The target is a bacterial methylated-DNA-[protein]-cysteine S-methyltransferase DNA binding domain-containing protein.

Target sequence: MLTLVRRIPRGRVATYGDVAELAGRPRAWRAVGTIMSNCRSPTVPCHRVVGAGGRLGGYSEPWRKRQLLREEGIVVGRRAIRQFSQVRWTPR

Starting nanobody, numbered sequentially along the chain: EVQLVESGGGLVQAGGSLGLSCSASGLTLSTNVDGWYRQAPGKQREFVARIGTKGVTIYADTVKGRFTISRDNAKNTVYLQMNSLKPEDTAVYYCSSVDANDNEYWGQGTLVTVSS

Folding the sequences together gives this model.
Amino acid sequence: MLTLVRRIPRGRVATYGDVAELAGRPRAWRAVGTIMSNCRSPTVPCHRVVGAGGRLGGYSEPWRKRQLLREEGIVVGRRAIRQFSQVRWTPR
Amino acid sequence: EVQLVESGGGLVQAGGSLGLSCSASGLTLSTNVDGWYRQAPGKQREFVARIGTKGVTIYADTVKGRFTISRDNAKNTVYLQMNSLKPEDTAVYYCSSVDANDNEYWGQGTLVTVSS
């Protein structure tokens, strides 16, 4: 799981479903979401994994995740990444 | 008072190059996500390029490889170098800057016309 997340380039994002599909388990997107919410490694770019349509969360999104995305040129609106289709990573 | 002032627009022939500048006052560009957008007549404004607070750059697919965004923190200025221009690049180009509180600031725009 985390080795797949390392493949996401700076300035790009993937959804939980994208990561699940890349892992060969396209229906496991909820499990990916749980793993990402518990991600504490400073070397894995878990901030680059987001919800459907580029959504970052419910009542509070971690300000750290927003800050890391801004460092990479990604603008986060109220609920979701702006121009999500332009920054969505689609691996070969 | 925050001001973003674009300059460098004009008329250029297809295949040519043009450099745009956006000077900021009342805010510090290096701590913001800065970008360029464009709006052609009768179309919605579209994303062109952005530069993050750590200098990572993102481009729209339609301009990738032809346009380069950069920022000079000492001059508080963001640039857009446009090469291999096409008539489809004709638009008003807007500079934008988004601070850590998601306040969005825009310039008034500079017209770029690419003739065939």

All structures and binding outcomes here come from prediction, and none has been measured.

Q: The starting nanobody is the first parent. What does E104R do in its CDR3?

A: The edit is predicted to be harmless, and the parent stays. Binder Glu104 forms a salt bridge with target Arg82, whereas the new arginine only grazes target Val75. Binder Ile58 also loses contact with target Val87. Since reversing the charge costs nothing overall, this salt bridge appears dispensable here.

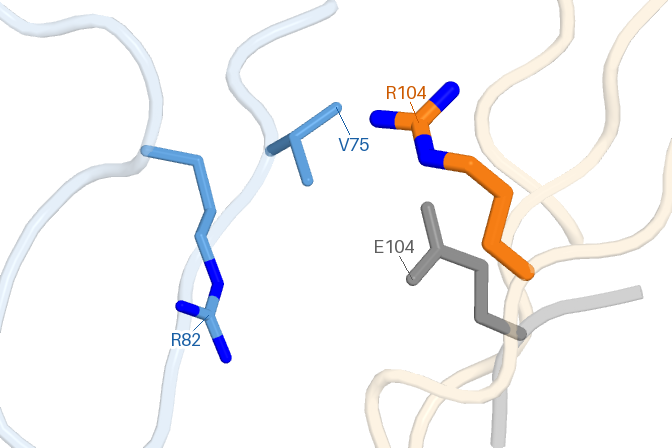
E104R near target Val75 and Arg82, with the old side chain in gray, the new one in orange and target residues in blue. The close-ups each come from a single predicted structure, whose polar contacts are dashed; a bond that most other predictions lack is treated as absent in the text.

Q: How does D99W, also in CDR3, compare with the parent?

A: It is predicted to be very harmful. Binder Asp99 makes a backbone hydrogen bond to Arg70, on a target helix, but with tryptophan there is no reliable model of the complex. The bulky ring may disturb the loop shape that presents the backbone.

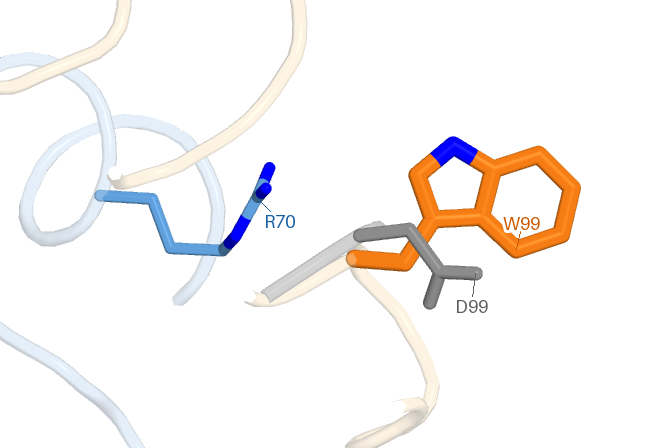
D99W beside target Arg70.

Q: What happens when T31N and N32T in CDR1 are combined with T53S in CDR2?

A: The modelled interaction gets weaker. In the parent, binder Thr31 and Thr53 both hydrogen-bond to target Arg70 through the backbone, and Thr53 also packs against it. Their replacements hardly reach it, position 32 remains peripheral, and binder Val98 loses its own backbone bond to Arg70. The hold on this arginine seems to loosen, though no single edit can be blamed.

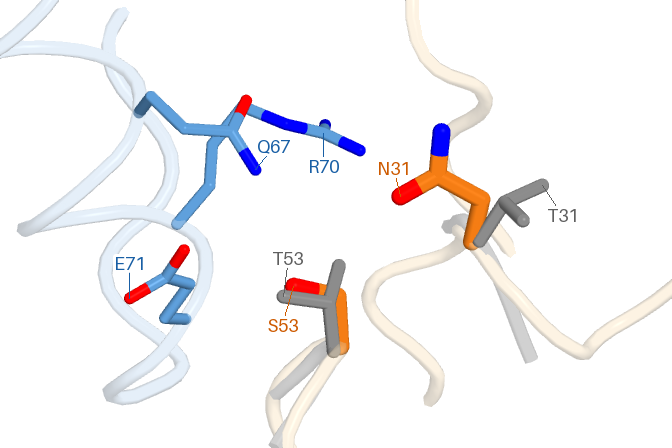
T53S and T31N with target Gln67, Arg70 and Glu71.

Q: What follows from V98S, which puts a small polar side chain in CDR3?

A: The modelled interaction is about unchanged, so the parent is kept. Like valine, serine makes a backbone hydrogen bond to target Arg70 and lies against Val75. Elsewhere, binder Asp102 settles against target Gly77, while binder Ile58 leaves target Val87. Valine's branched hydrocarbon is apparently not essential here.

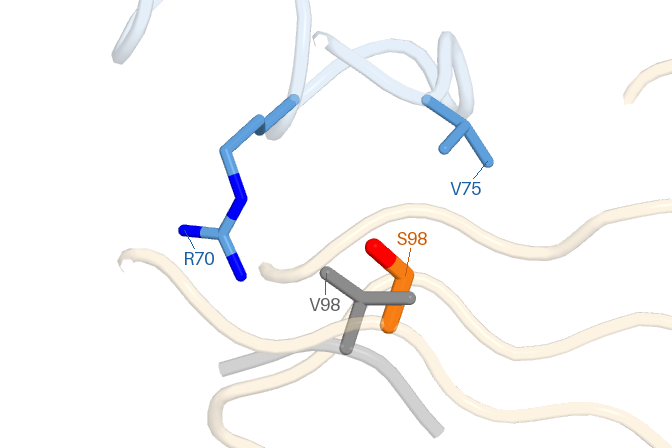
V98S next to target Arg70 and Val75.

Q: How does the design respond to D102Y in CDR3?

A: The edit is predicted to be helpful, and this variant becomes the parent. Binder Asp102 only skims target Arg66, Val76 and Gly77. Tyrosine packs along the target loop at Val76, Gly77 and Arg78, and adds a backbone hydrogen bond to Arg82.

A flat ring is well suited to covering the exposed backbone at a glycine and the hydrocarbon parts of its neighbours. That probably outweighs the losses elsewhere: the contact of binder Val33 with target Val75, that of binder Ile58 with target Val87, and the backbone bond from binder Lys54 to target Glu71.

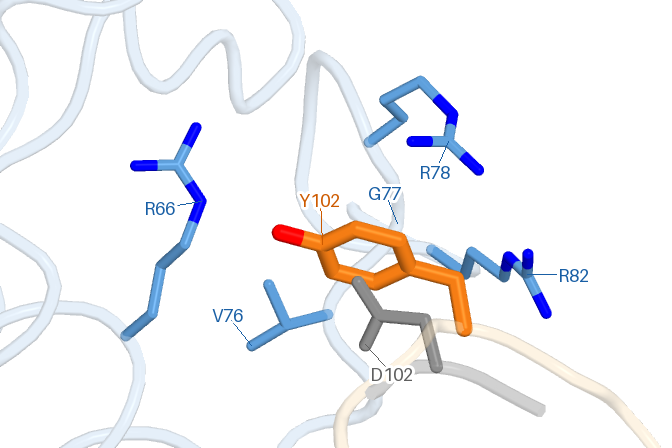
D102Y with target Arg66, Val76, Gly77, Arg78 and Arg82.

Q: With Tyr102 in the parent, what is the effect of G52R in CDR2?

A: The modelled interaction gets much weaker, and no dependable binding pose emerges. Binder Gly52 sits close to target Arg70, Glu71, Glu72 and Gly73, where a helix gives way to a loop, but makes little contact. Despite the nearby glutamates, there is probably no room for arginine. The CDR2 backbone may also rely on glycine's flexibility.

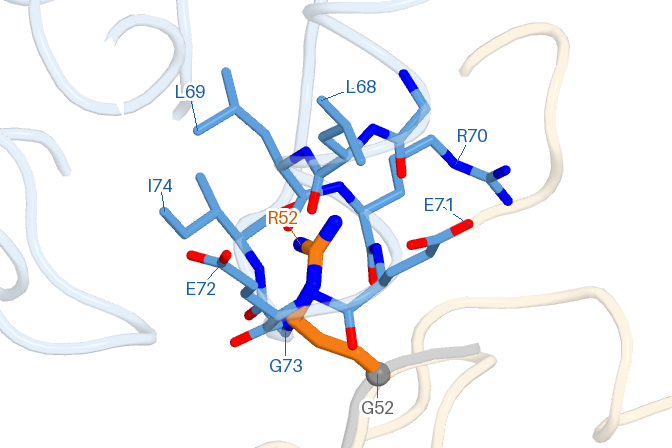
G52R overlaid on the parent's pose, with the target stretch from Gln67 to Ile74.

Q: A variant joins N32D in CDR1, R50V in CDR2 and E104D in CDR3. How does it fare?

A: The combination is predicted to be very harmful, leaving the binder's placement uncertain. In the parent, binder Arg50 hydrogen-bonds to target Gln83 and the backbone of Gly73, and rests on Val75. Binder Asn32 brushes target Arg70, and binder Glu104 pairs with target Arg82. A valine side chain cannot donate a hydrogen bond to Gly73, which may matter, but the effects of these edits cannot be separated.

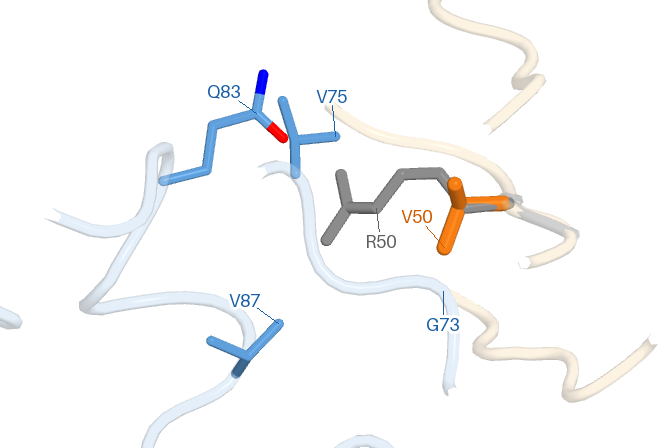
R50V overlaid on the parent's pose, with target Gly73, Val75, Gln83 and Val87.

Q: What comes of I58L in CDR2?

A: This edit is predicted to be harmless, and the parent remains. Both side chains pack against target Gly11 and Gly73. These loop glycines seem to accept a medium-sized hydrophobic residue with either branching pattern.

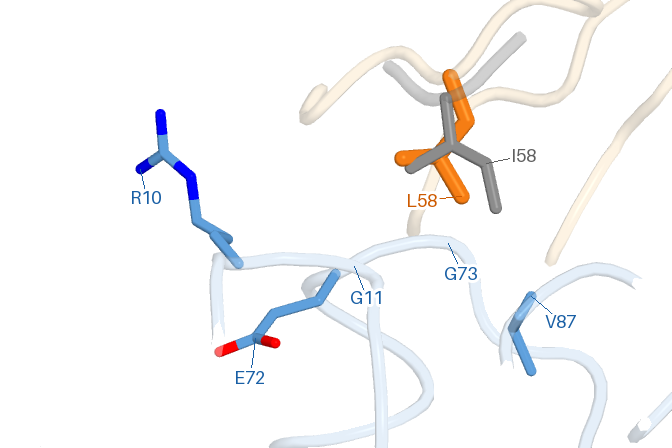
I58L among target Arg10, Gly11, Glu72, Gly73 and Val87.

Q: What does a positive charge do in CDR2 when introduced by V56R?

A: It makes the modelled interaction weaker. Binder Val56 packs against target Arg10, Glu71 and Glu72. Arginine still touches Arg10 and Glu72, but gives up Glu71 and brings its charge close to that of Arg10. Repulsion is a plausible cause.

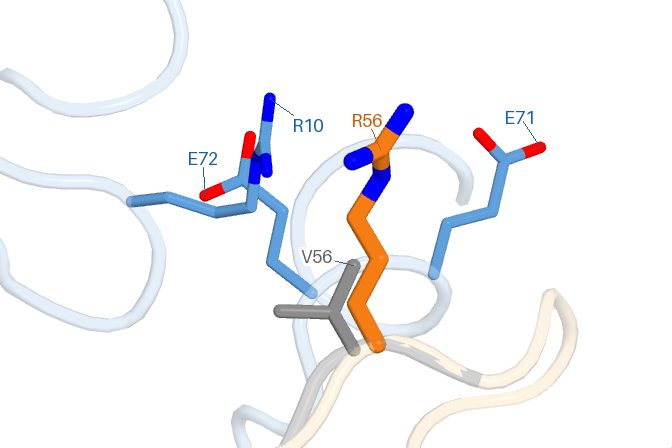
V56R facing target Arg10, Glu71 and Glu72.

Q: What does a negative charge do there, with V56E?

A: V56E is predicted to be very harmful, and the complex can no longer be modelled with confidence. Glutamate might complement target Arg10, but it would also sit near Glu71 and Glu72, against which valine packs. With both charges present on the target, this patch seems to prefer a neutral partner.

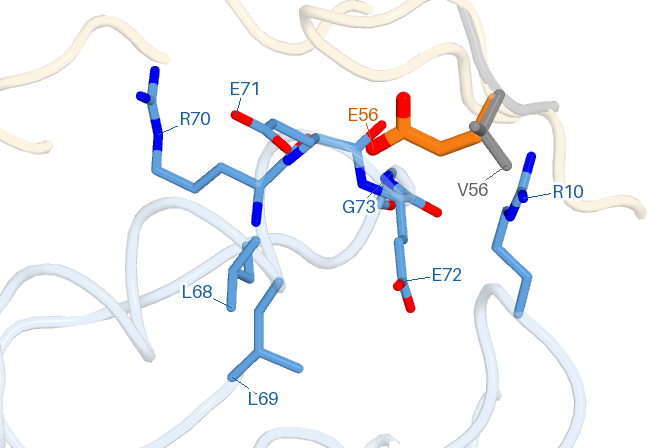
V56E overlaid on the parent's pose, with target Arg10 and the stretch from Leu68 to Gly73.

Q: How do T53I in CDR2 and A100V and Y102W in CDR3 perform together?

A: Together they are predicted to be harmful. Binder Ile53 keeps threonine's backbone bond and packing with target Arg70, and adds Glu71. Binder Val100 packs on target Trp63 and Arg70, where alanine makes little contact. Binder Trp102 retains tyrosine's contacts and also reaches target Arg66. These gains do not explain the decline, and they show that more contact need not mean a better design.

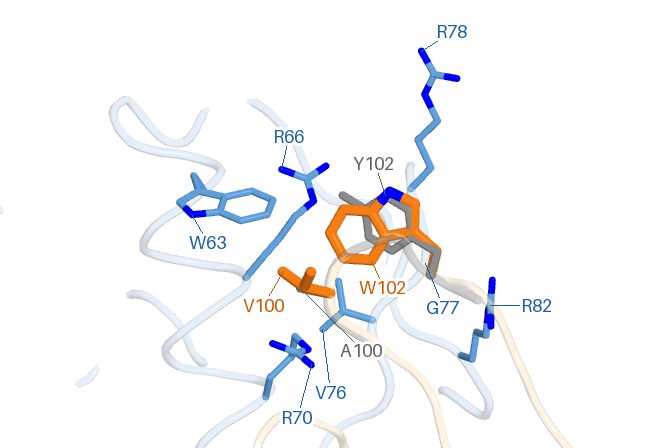
Y102W and A100V with target Trp63, Arg66, Arg70, Val76 to Arg78, and Arg82.

Q: What is the result of K54W in CDR2?

A: The modelled interaction becomes far weaker. Lysine and tryptophan both pack against target Glu71, so the contacts leave the drop unexplained. One possibility is that a flexible, positive side chain suits this acidic helix end better than a rigid ring does.

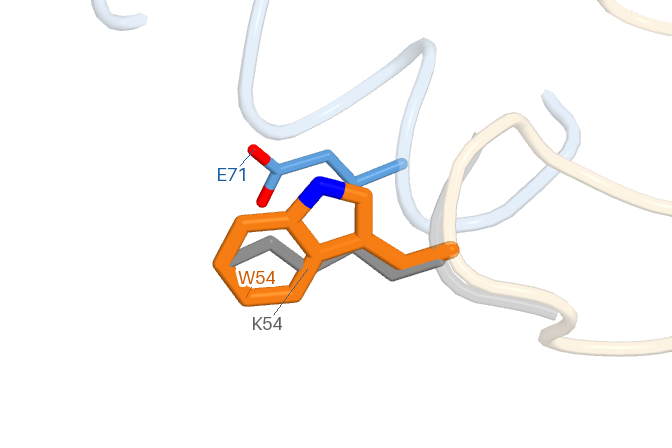
K54W against target Glu71.

Q: What happens with R50T and V56Y in CDR2, plus E104D in CDR3?

A: The modelled interaction gets much stronger, and all three edits pass into the new parent. Binder Thr50 keeps the hydrogen bond to the backbone of target Gly73, while dropping arginine's contacts with Val75 and Gln83. Binder Tyr56 packs on target Arg10 and Glu72, though not on Glu71 as valine does. Binder Asp104 preserves the salt bridge to target Arg82.

Elsewhere, binder Val33 regains target Val75, and binder Ile58 gains target Ile74 and Val87. A shorter residue at 50 may let the surfaces settle closer, but this variant alone cannot apportion the credit. It does show that E104D, also present alongside N32D and R50V, is compatible with a favorable prediction.

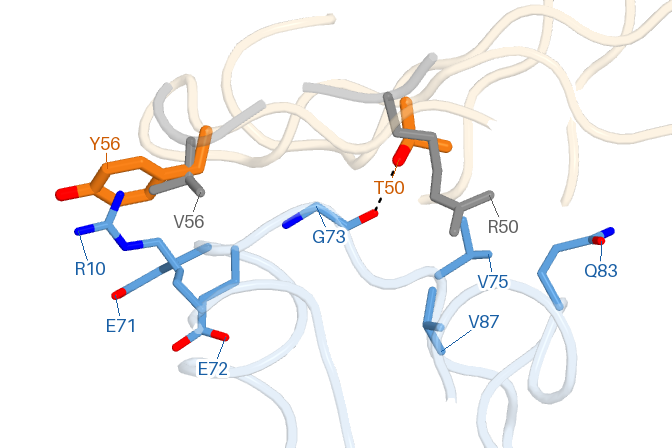
V56Y and R50T with target Arg10, Glu71 to Gly73, Val75, Gln83 and Val87.

Q: How does Y56V, which restores the original residue, affect this parent?

A: The reversal is predicted to be harmful, which isolates a contribution from binder Tyr56. Both residues pack on target Arg10 and Glu72, so the partners alone do not reveal why. A broad, uncharged ring may cover those long side chains better than valine can, without repelling either.

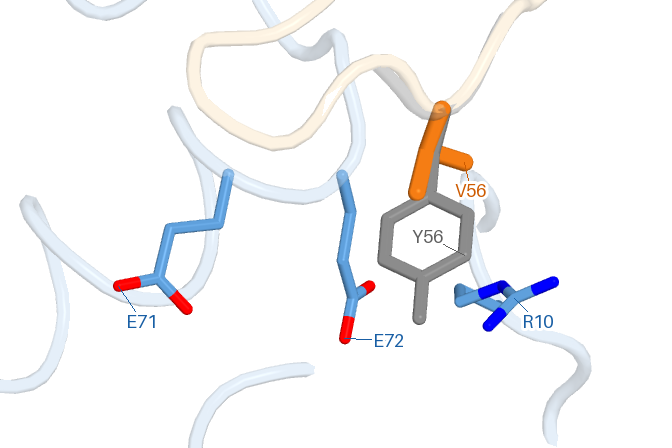
Y56V near target Arg10, Glu71 and Glu72.

Q: What is the effect of I58S in CDR2 with A100Y and Y102W in CDR3?

A: The modelled interaction gets much weaker. Binder Ile58 packs on target Gly11, Gly73, Ile74 and Val87, while serine only grazes the glycines. Binder Tyr100, like alanine, scarcely meets target Arg70. In this parent, binder Tyr102 hydrogen-bonds to target Arg66. Tryptophan loses that bond and the contact with Val76, but gains Trp63. Lost hydrophobic packing at 58 is a likely contributor, although none of these edits is tested alone.

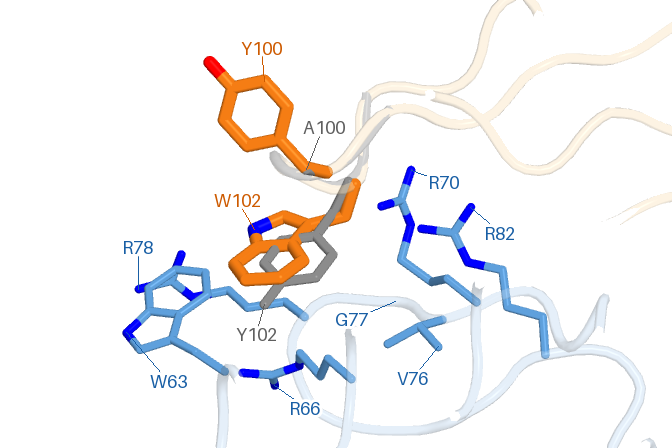
Y102W and A100Y with target Trp63, Arg66, Arg70, Val76 to Arg78, and Arg82.

Q: How does a variant carrying T31E in CDR1, Y56Q in CDR2 and V98E in CDR3 compare?

A: It is predicted to be harmful, and the parent stands. Binder Glu98 keeps valine's packing on target Val75, and adds salt bridges to Arg70 and Arg82, a backbone bond to Arg70, and hydrogen bonds to the backbone of Val76 and Gly77. However, binder Glu31 lacks threonine's backbone bond to target Arg70. Binder Gln56 touches target Arg10, Glu71 and Glu72 but has no ring, and binder Lys54 loses the salt bridge it makes to target Glu71 in this parent. The losses may outweigh the new polar bonds, so V98E itself cannot be judged.

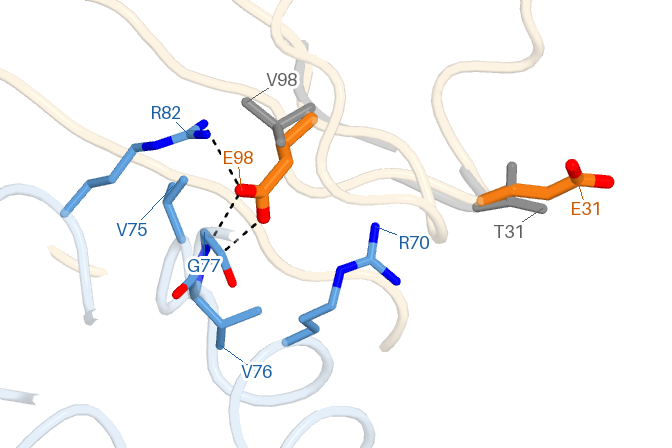
V98E and T31E with target Arg70, Val75, Val76, Gly77 and Arg82.

The best design overall carries R50T, V56Y, D102Y and E104D. Its interface is modelled with confidence, and it is predicted to bind far better than the starting nanobody.

Final sequence: EVQLVESGGGLVQAGGSLGLSCSASGLTLSTNVDGWYRQAPGKQREFVATIGTKGYTIYADTVKGRFTISRDNAKNTVYLQMNSLKPEDTAVYYCSSVDANYNDYWGQGTLVTVSS

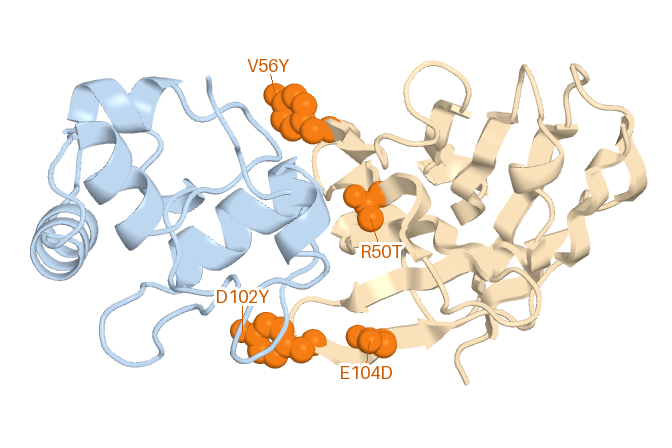
The whole final complex, with the target in pale blue, the binder in pale orange and the side chains that differ from the start as orange spheres.

The predictions favor a binder that closely follows the target's helix end and loop from Arg70 to Arg78, with a tyrosine on each flank. Binder Tyr56 covers target Arg10 and Glu72, while binder Tyr102 lies along target Val76 to Arg78 and bonds to Arg66. These positions have the clearest individual support.

Between them, the favored design holds target Arg70 through backbone bonds from binder Thr31 and Thr53, and meets target Gly73 with a small hydrogen-bonding residue, Thr50. Hydrophobic packing comes from binder Val33, Phe47 and position 58, where isoleucine or leucine serves. Binder Lys54 pairs with target Glu71, and framework Asp61 with target Arg12. Binder Asp104 pairs with target Arg82, though an acid there appears optional, and position 98 tolerates serine.

The predictions argue against either charge at binder position 56, arginine in place of Gly52, and tryptophan at 54 or 99. They also suggest caution with combined edits that loosen the hold on target Arg70 or shrink the side chain at binder position 58.